Student: A histidine sits in a loop between helices, with lysines and arginines nearby, on a DUF4878 domain-containing protein from an unclassified Colwellia. How does an antibody Fv approach it?

Target: MSEKQVATSFFNAIYNEKDIDKAIALSSADFKKEIEKYHTASNVARRLFNMSFDSVSLHTSAKKKQILDNYNIQVTMMIQFTGKRDGNSYKDYKKILLIKNKDQWLVDKLVED

Starting Fv, numbered sequentially along each chain: VH: QVQLQQSDAELVKPGASVKISCKASGYDSNDYLMHWVKQKPEQGLEWIGYIFPLDGDTKYNEKFKGKATLTADKSSSTAYMQLNSLTSEDSAVYFCKMGSYRYWGQGTTLTVSS VL: DIVMTQSQKFMSTSLGNRVSVTCKASQNIYDNVAWFQQKPGQSPKTLIYSASRRHSGVPDRFTGSGSGTDFTLTINNVQSEDLAEYFCQQLDEIPLTFGGGTKLEIK

Computed backbone of the complex, before any changes:
């Protein structure tokens, strides 16, 4: 899966599928620890991401950043959310870091700012 | 296939301690919380607490602080619950559970008898 | 602590019928509820998570609904193997409390 497919699948699992297990499977070891403590996809959305939707469409706007000291591949990506909350349409954004581990892209953390 | 194999039933005297084990297989147990639950006959279920085996982080229901101690051995994929200062009120079936809703162990019956 | 109330402690039904088990939370817990089935002499088995999502291997005659404070587990086309006690559990905040259970009897 590409880094864009992983990012899209991760947020789709949280917001549309409500499948925290799928989101965990797409996460790095460190990020698994963070999201598992919330118990459900709804708690991850509400309490970790502080962003809720009844349903959502996801669009990637990748800005790739590679750290090239000693061969580490990372991508910082902006994800746009377009969705509904209480009948009204909203747009929101999250910035995430993806890492490549053993030929697999994984969501590593939420990038603040 | 996910399996949570708990240790055998225990018959113990009041005032003793007991350590119940829960061995996980079929998944990476170090990446998920292990919860513990108490069930008394003809009574409801009570959440005791959890441990995250990867880093040893724990949370307890206040009712069980001082009664239960949760530990884990990452290398053997085994979580443990120690129950101290046992009384007849501690007689119950104790379950481990992977995550808050995923899979349950078979249960360990504890009988505290004079 | 969040109190989960299952007002029906016992229910009786016939094969093929539809039955609904209810659970009420003492405060808004969004969709943070799971349902478990415990057959006599067995450990609990997960049926529903996130209020309405079936766990792996659960027949589609089990459905969950509700949000906020009022939740329902519905069993359609009740089968003899559905003889069990059914529990809800809130997953919103610790302590992760359970409902008192509802025993389903099949005649």
């Amino acid at each position: 899966m590409s880094e864009k497919q992983v990012a899209t699948s991760f947020f789709n699992a949280i917001y549309n599928e409500k499948d925290i297990d799928k989101a965990i499977a797409l996460s790095s070891a460190d990020f698994k620890k963070e999201i598992e403590k919330y118990h459900t996809a709804s708690n991850v959305a509400r309490r970790l991401f502080n962003m809720s939707f009844d349903s959502v469409s996801l669009h990637t706007s990748a800005k790739k950043k590679q750290i090239l000291d000693n061969y580490n591949i990372q991508v910082t990506m902006m994800i746009q959310f377009t969705g509904k909350r209480d009948g009204n349409s909203y747009k929101d954004y999250k910035k995430i870091l993806l890492i490549k581990n053993k030929d697999q892209w994984l969501v590593d953390k939420l990038v603040e700012d | 296939q996910v399996q949570l194999q708990q240790s055998d039933a225990e018959l113990v005297k009041p005032g003793a301690s007991v350590k119940i084990s829960c061995k996980a297989s079929g998944y990476d147990s170090n990446d998920y919380l292990m919860h513990w639950v108490k069930q008394k006959p003809e009574q409801g279920l009570e959440w005791i607490g959890y441990i995250f085996p990867l880093d040893g982080d724990t949370k307890y229901n206040e009712k069980f602080k001082g009664k239960a101690t949760l530990t884990a051995d990452k290398s053997s994929s085994t979580a443990y619950m120690q129950l101290n200062s046992l009384t007849s009120e501690d007689s119950a079936v104790y379950f481990c559970k992977m995550g808050s809703y995923r899979y349950w162990g078979q249960g360990t019956t504890l009988t505290v008898s004079s | 602590d969040i109190v989960m109330t299952q007002s029906q402690k016992f229910m009786s039904t016939s094969l093929g019928n539809r039955v609904s088990v209810t659970c009420k939370a003492s405060q808004n817990i969004y969709d943070n509820v799971a349902w478990f089935q415990q057959k006599p002499g067995q450990s609990p088995k997960t049926l529903i998570y996130s209020a309405s999502r079936r766990h792996s291997g659960v027949p589609d005659r089990f459905t969950g609904s509700g949000s906020g404070t009022d939740f329902t587990l519905t069993i359609n086309n009740v089968q003899s193997e559905d003889l069990a006690e059914y529990f809800c559990q809130q997953l919103d905040e610790i302590p992760l409390t359970f409902g008192g259970g509802t025993k389903l009897e099949i005649k």

Tutor: Both chains meet that histidine, H39. The heavy chain also covers the target's helical stretch from K32 to K37, while the light chain reaches K18 and T40 through R47. Every structure and outcome here is computed, with no measurement behind it.

Student: What does heavy-chain Y50R do?

Tutor: It is inferior to the starting design by the score. The CDR-H2 tyrosine rests against the target's H39, whereas the arginine variant has no reliable placement. A positive charge may be unwelcome near so many lysines.

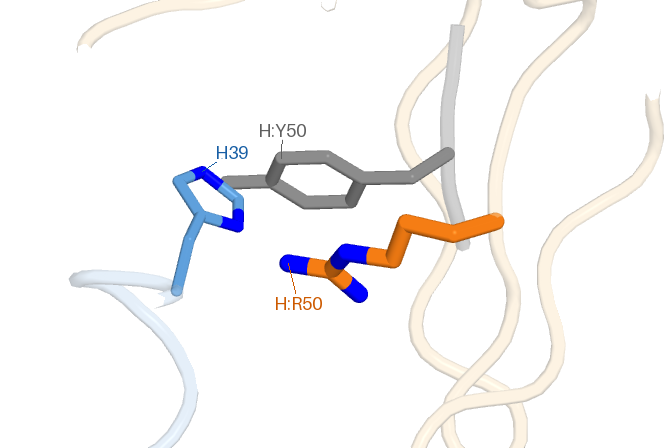
Heavy-chain Y50R beside H39, with the old side chain gray, the new one orange and target residues blue. In every panel, a dashed line is a polar contact in that particular model; only those that persist from model to model count as bonds in the text.

Student: And light-chain L91T?

Tutor: The score is about level, so the starting design stays. In CDR-L3, leucine lies against the target's T40 and makes a backbone hydrogen bond to N43. The smaller threonine only grazes them, though new heavy-chain contacts with D21 and K33 may compensate.

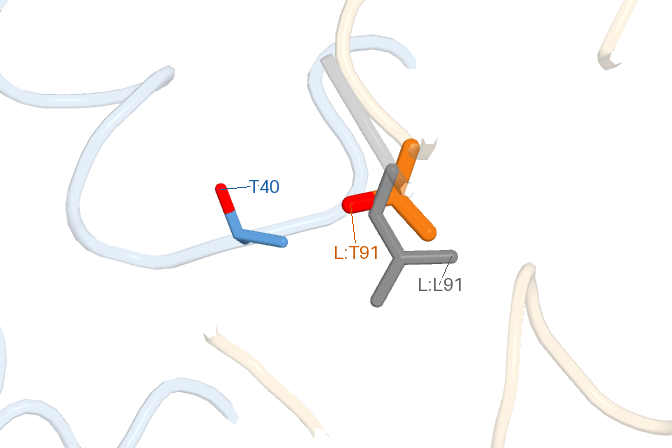
Light-chain L91T near the target's T40.

Student: What about light-chain D31T/Y49H?

Tutor: That design is far inferior, and its pose is uncertain. D31 in CDR-L1 forms a salt bridge with the target's K18 and a hydrogen bond to S42, while framework Y49 only brushes K18 and D19. Losing the charge is a plausible cause, but the two mutations cannot be separated.

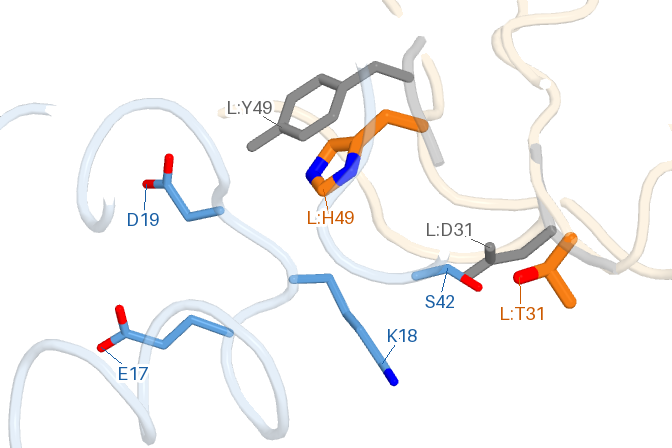
Light-chain D31T/Y49H with the target's E17, K18, D19 and S42.

Student: How does light-chain D92H fare?

Tutor: It is superior by the score and becomes the best design so far. This CDR-L3 position gives up a salt bridge to the target's R46, keeps its backbone hydrogen bond to R47 and adds one to N43. Perhaps the loop sits better, since the new bond does not use the side chain.

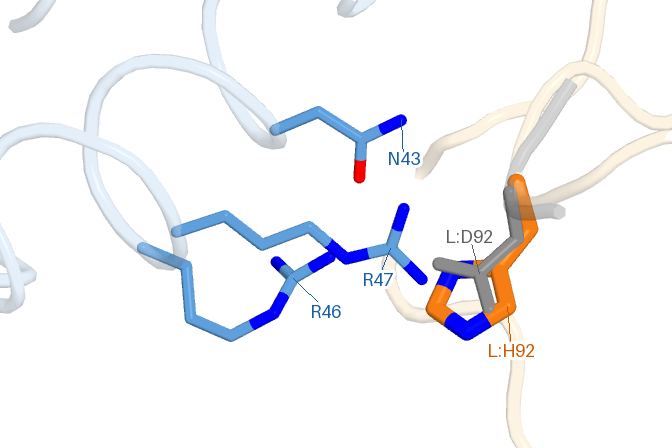
Light-chain D92H with the target's N43, R46 and R47.

Student: On that background, what of heavy-chain D31V/L54M?

Tutor: It comes out far inferior, without a dependable pose. Previously, D31 in CDR-H1 pairs with the target's K32, and L54 in CDR-H2 leans on K33. Valine cannot make that salt bridge, but the flexible methionine could also be responsible.

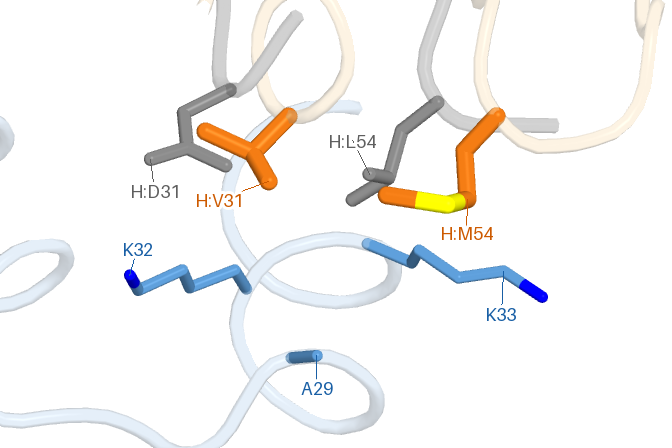
Heavy-chain D31V/L54M with the target's A29, K32 and K33.

Student: And light-chain N32Q?

Tutor: By the score it is far inferior. This CDR-L1 asparagine hydrogen-bonds to the target's T40 and N43, and with glutamine the complex cannot be placed confidently. The amide is the same, so the extra length probably does not fit.

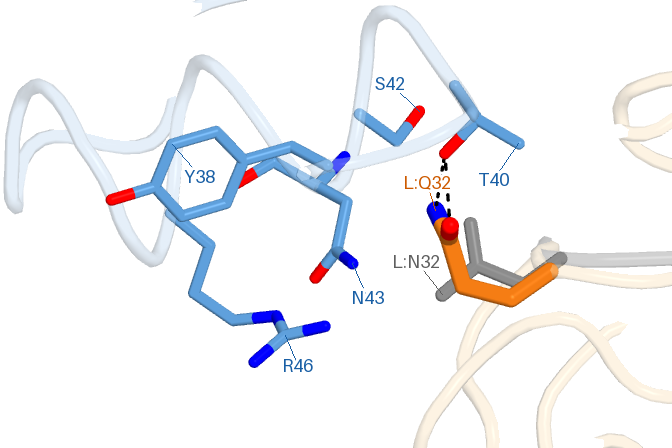
Light-chain N32Q among the target's Y38, T40, S42, N43 and R46.

Student: What happens with heavy-chain F52R plus light-chain R53H?

Tutor: The pair is far inferior and yields no trustworthy pose. F52 in CDR-H2 lies against the target's K33, E36 and K37, where arginine might be repelled by the lysines. R53 in CDR-L2 bonds to the backbone of N16 and touches E17 and K18, a reach histidine may lack. Either could matter.

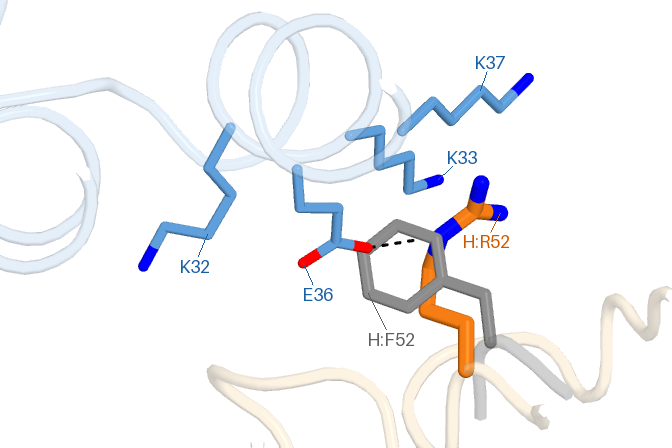
Heavy-chain F52R with the target's K32, K33, E36 and K37.

Student: How about heavy-chain R102S with light-chain I94E?

Tutor: This design is superior, and both mutations carry forward. In CDR-H3, arginine's salt bridges to the target's D21 and E36 give way to a serine hydrogen bond with D21. In CDR-L3, isoleucine hardly reaches H39, whereas glutamate lies against it and forms a hydrogen bond. Both shift the binder toward negative charge, which may suit this lysine-rich face, but neither earns the credit alone.

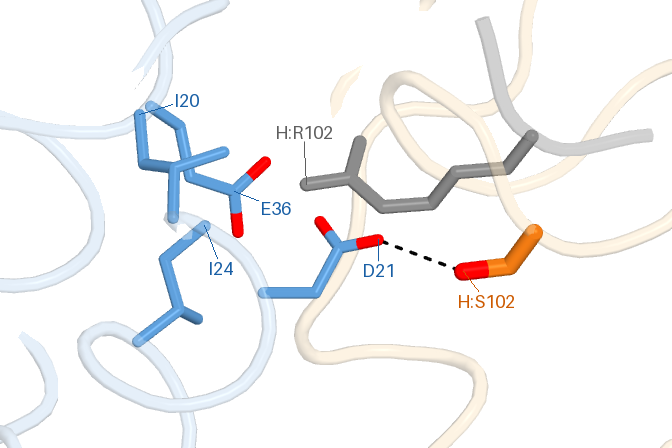
Heavy-chain R102S with the target's I20, D21, I24 and E36.

Student: And heavy-chain Y101W with light-chain D31L?

Tutor: It is inferior to the best design so far. Tryptophan in CDR-H3 settles against the target's D19, where tyrosine makes only glancing contacts. Leucine still touches K18 but loses both the salt bridge and the hydrogen bond to S42. Those polar losses may outweigh the added packing.

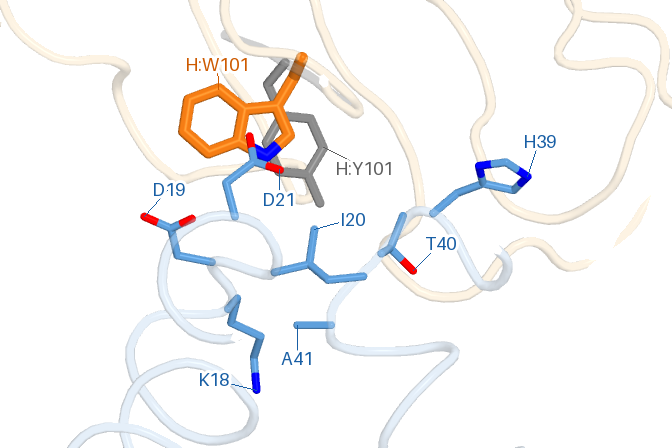
Heavy-chain Y101W with the target's K18 to D21 and H39 to A41.

Student: What does heavy-chain D31Y/F52Y give?

Tutor: The score hardly moves, and neither is kept. Y31 trades the salt bridge for packing along the target's A29 and K32, while Y52 keeps K33 but leaves E36. The charge pair with K32 therefore looks replaceable, at least in this combination.

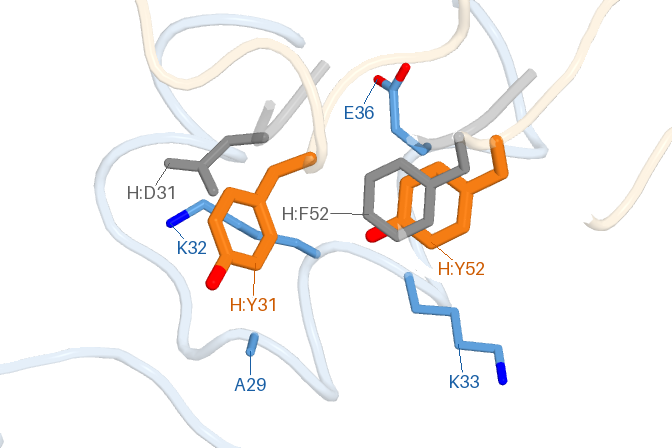
Heavy-chain D31Y/F52Y with the target's A29, K32, K33 and E36.

Student: And heavy-chain L33I?

Tutor: It is equivalent by the score, so leucine stays. Either CDR-H1 residue rests on the target's E36 and bonds to it through the backbone, which side-chain branching need not disturb.

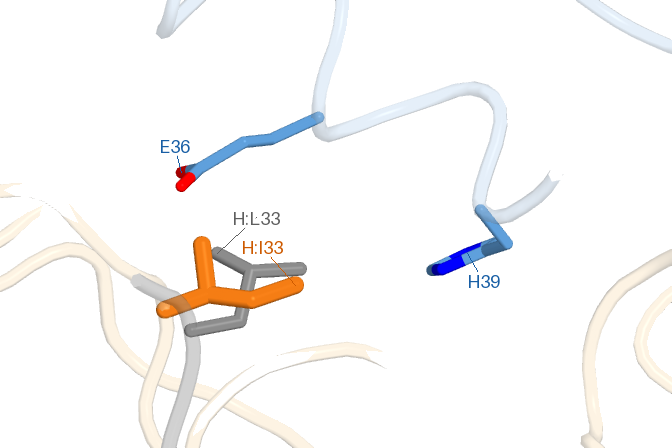
Heavy-chain L33I with the target's E36 and H39.

Student: What about light-chain H92D/E94D?

Tutor: The result is essentially a tie, and the pair is not adopted. D92 restores the salt bridge to the target's R46 and the backbone bond to R47. The shorter D94 keeps the hydrogen bond to H39 but loses its packing. Gain and loss may cancel, and histidine at 92 appears optional here.

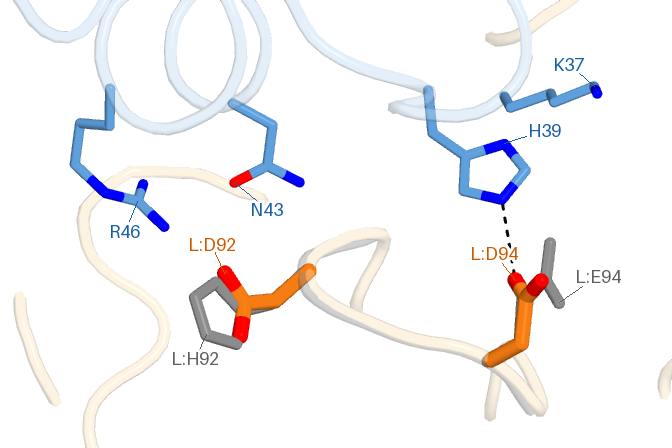
Light-chain H92D/E94D with the target's K37, H39, N43 and R46.

Student: How does heavy-chain L33M with light-chain N32S compare?

Tutor: It is on a par with the best design so far, which stands. Methionine keeps the contacts with the target's E36 and adds K37. Serine holds T40 but loses N43, so a smaller polar residue seems tolerable in this pairing.

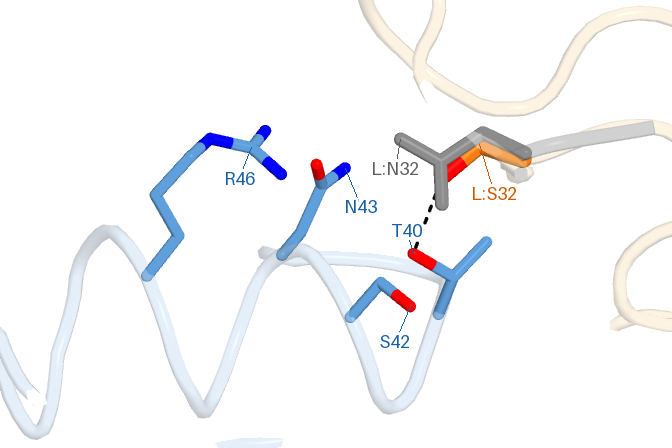
Light-chain N32S with the target's T40, S42, N43 and R46.

Student: And heavy-chain Y50Q?

Tutor: There is little change by the score, and tyrosine remains. Glutamine only skims the target's H39, suggesting that the ring's packing there is dispensable.

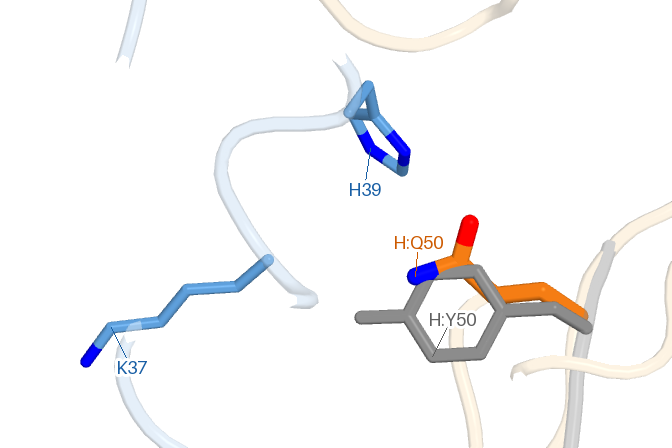
Heavy-chain Y50Q with the target's K37 and H39.

Student: What of light-chain N32F?

Tutor: It proves far inferior, with no credible pose. Phenylalanine cannot make asparagine's hydrogen bonds to the target's T40 and N43. Since glutamine also fares badly and serine is tolerated, limited room is the likeliest explanation.

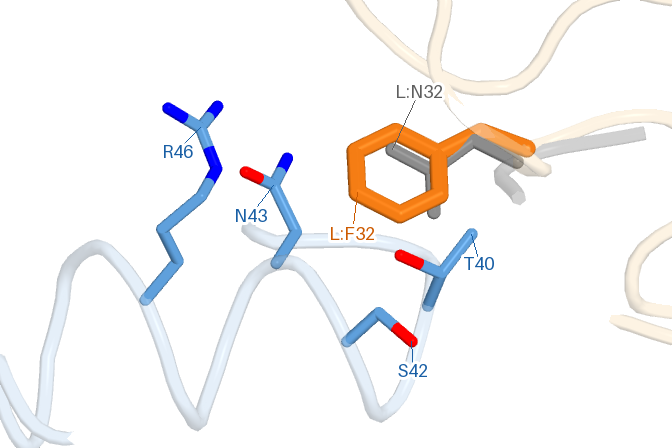
Light-chain N32F with the target's T40, S42, N43 and R46.

Student: What does heavy-chain L33Q/G99L do?

Tutor: The score rates it superior, making it the best design so far. Glutamine keeps leucine's contacts and adds a hydrogen bond to the backbone of the target's E36. In CDR-H3, G99 scarcely meets D21, while L99 packs against D21 and I24. Filling that space and adding a polar contact could both help, though their shares are unknown.

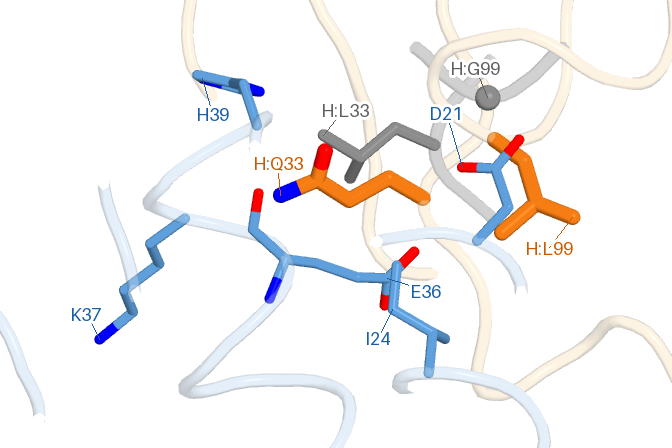
Heavy-chain L33Q/G99L with the target's D21, I24, E36, K37 and H39.

Student: And heavy-chain Y50D?

Tutor: That design is far inferior, and its placement is unreliable. Tyrosine by now only brushes the target's K37 and H39, so lost contacts explain little. With arginine also unfavorable and glutamine tolerated, this position may dislike either charge.

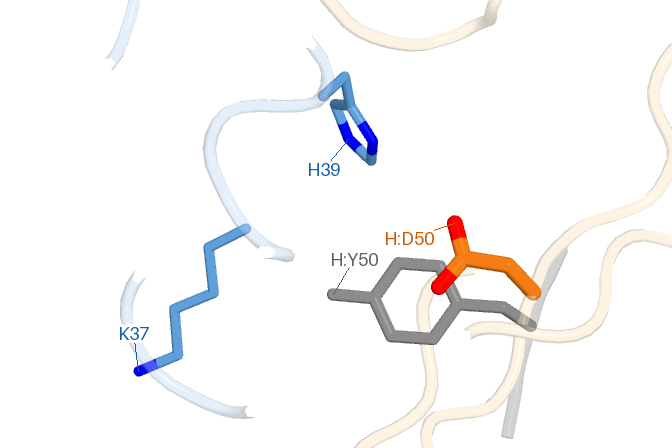
Heavy-chain Y50D laid onto the earlier design's pose, with the target's K37 and H39.

Student: How about heavy-chain D31R with light-chain Y49I?

Tutor: It is inferior by the score. Arginine keeps the target's A29 but loses K32, where aspartate packs and forms a salt bridge. Isoleucine keeps D19 but loses tyrosine's contact with K18. Repulsion from K32 may contribute, though the pairing leaves that open.

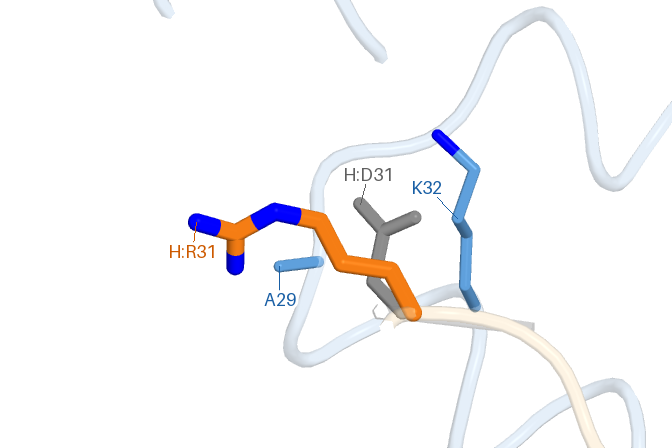
Heavy-chain D31R with the target's A29 and K32.

Student: Which design is best overall?

Tutor: The one with heavy-chain L33Q/G99L/R102S and light-chain D92H/I94E. It is far superior to the start by the score, and its interface is predicted with confidence.

Final sequences: VH: QVQLQQSDAELVKPGASVKISCKASGYDSNDYQMHWVKQKPEQGLEWIGYIFPLDGDTKYNEKFKGKATLTADKSSSTAYMQLNSLTSEDSAVYFCKMLSYSYWGQGTTLTVSS VL: DIVMTQSQKFMSTSLGNRVSVTCKASQNIYDNVAWFQQKPGQSPKTLIYSASRRHSGVPDRFTGSGSGTDFTLTINNVQSEDLAEYFCQQLHEEPLTFGGGTKLEIK

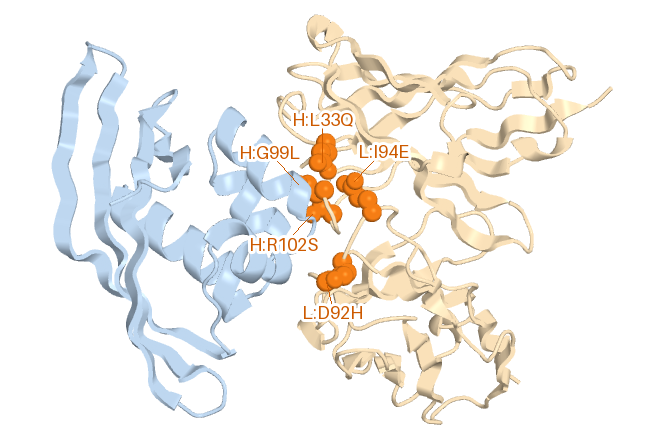
The final complex, with the target pale blue, the binder pale orange and side chains that differ from the start as orange spheres.

Student: So what does this target want from a binder?

Tutor: Around the target's H39, the predictions favor light-chain L91 and L96 for packing and an acidic hydrogen-bond partner at light-chain 94. Beside T40 and N43, light-chain 32 should be small and polar. The target's lysines meet aspartates: light-chain D31 at K18, heavy-chain D31 at K32, and heavy-chain D55 and D57 at K33, where heavy-chain F52 supplies an aromatic surface.

Near the target's D21 and I24, the favored design has hydrophobic heavy-chain L99 and small, polar S102, with heavy-chain Q33 bonding to E36. Each was introduced alongside another mutation, so their individual value is uncertain.

The predictions most clearly disfavor larger residues at light-chain 32 and charged ones at heavy-chain 50. Paired mutations also caution against removing light-chain D31 or placing arginine opposite the target's K32 and K33.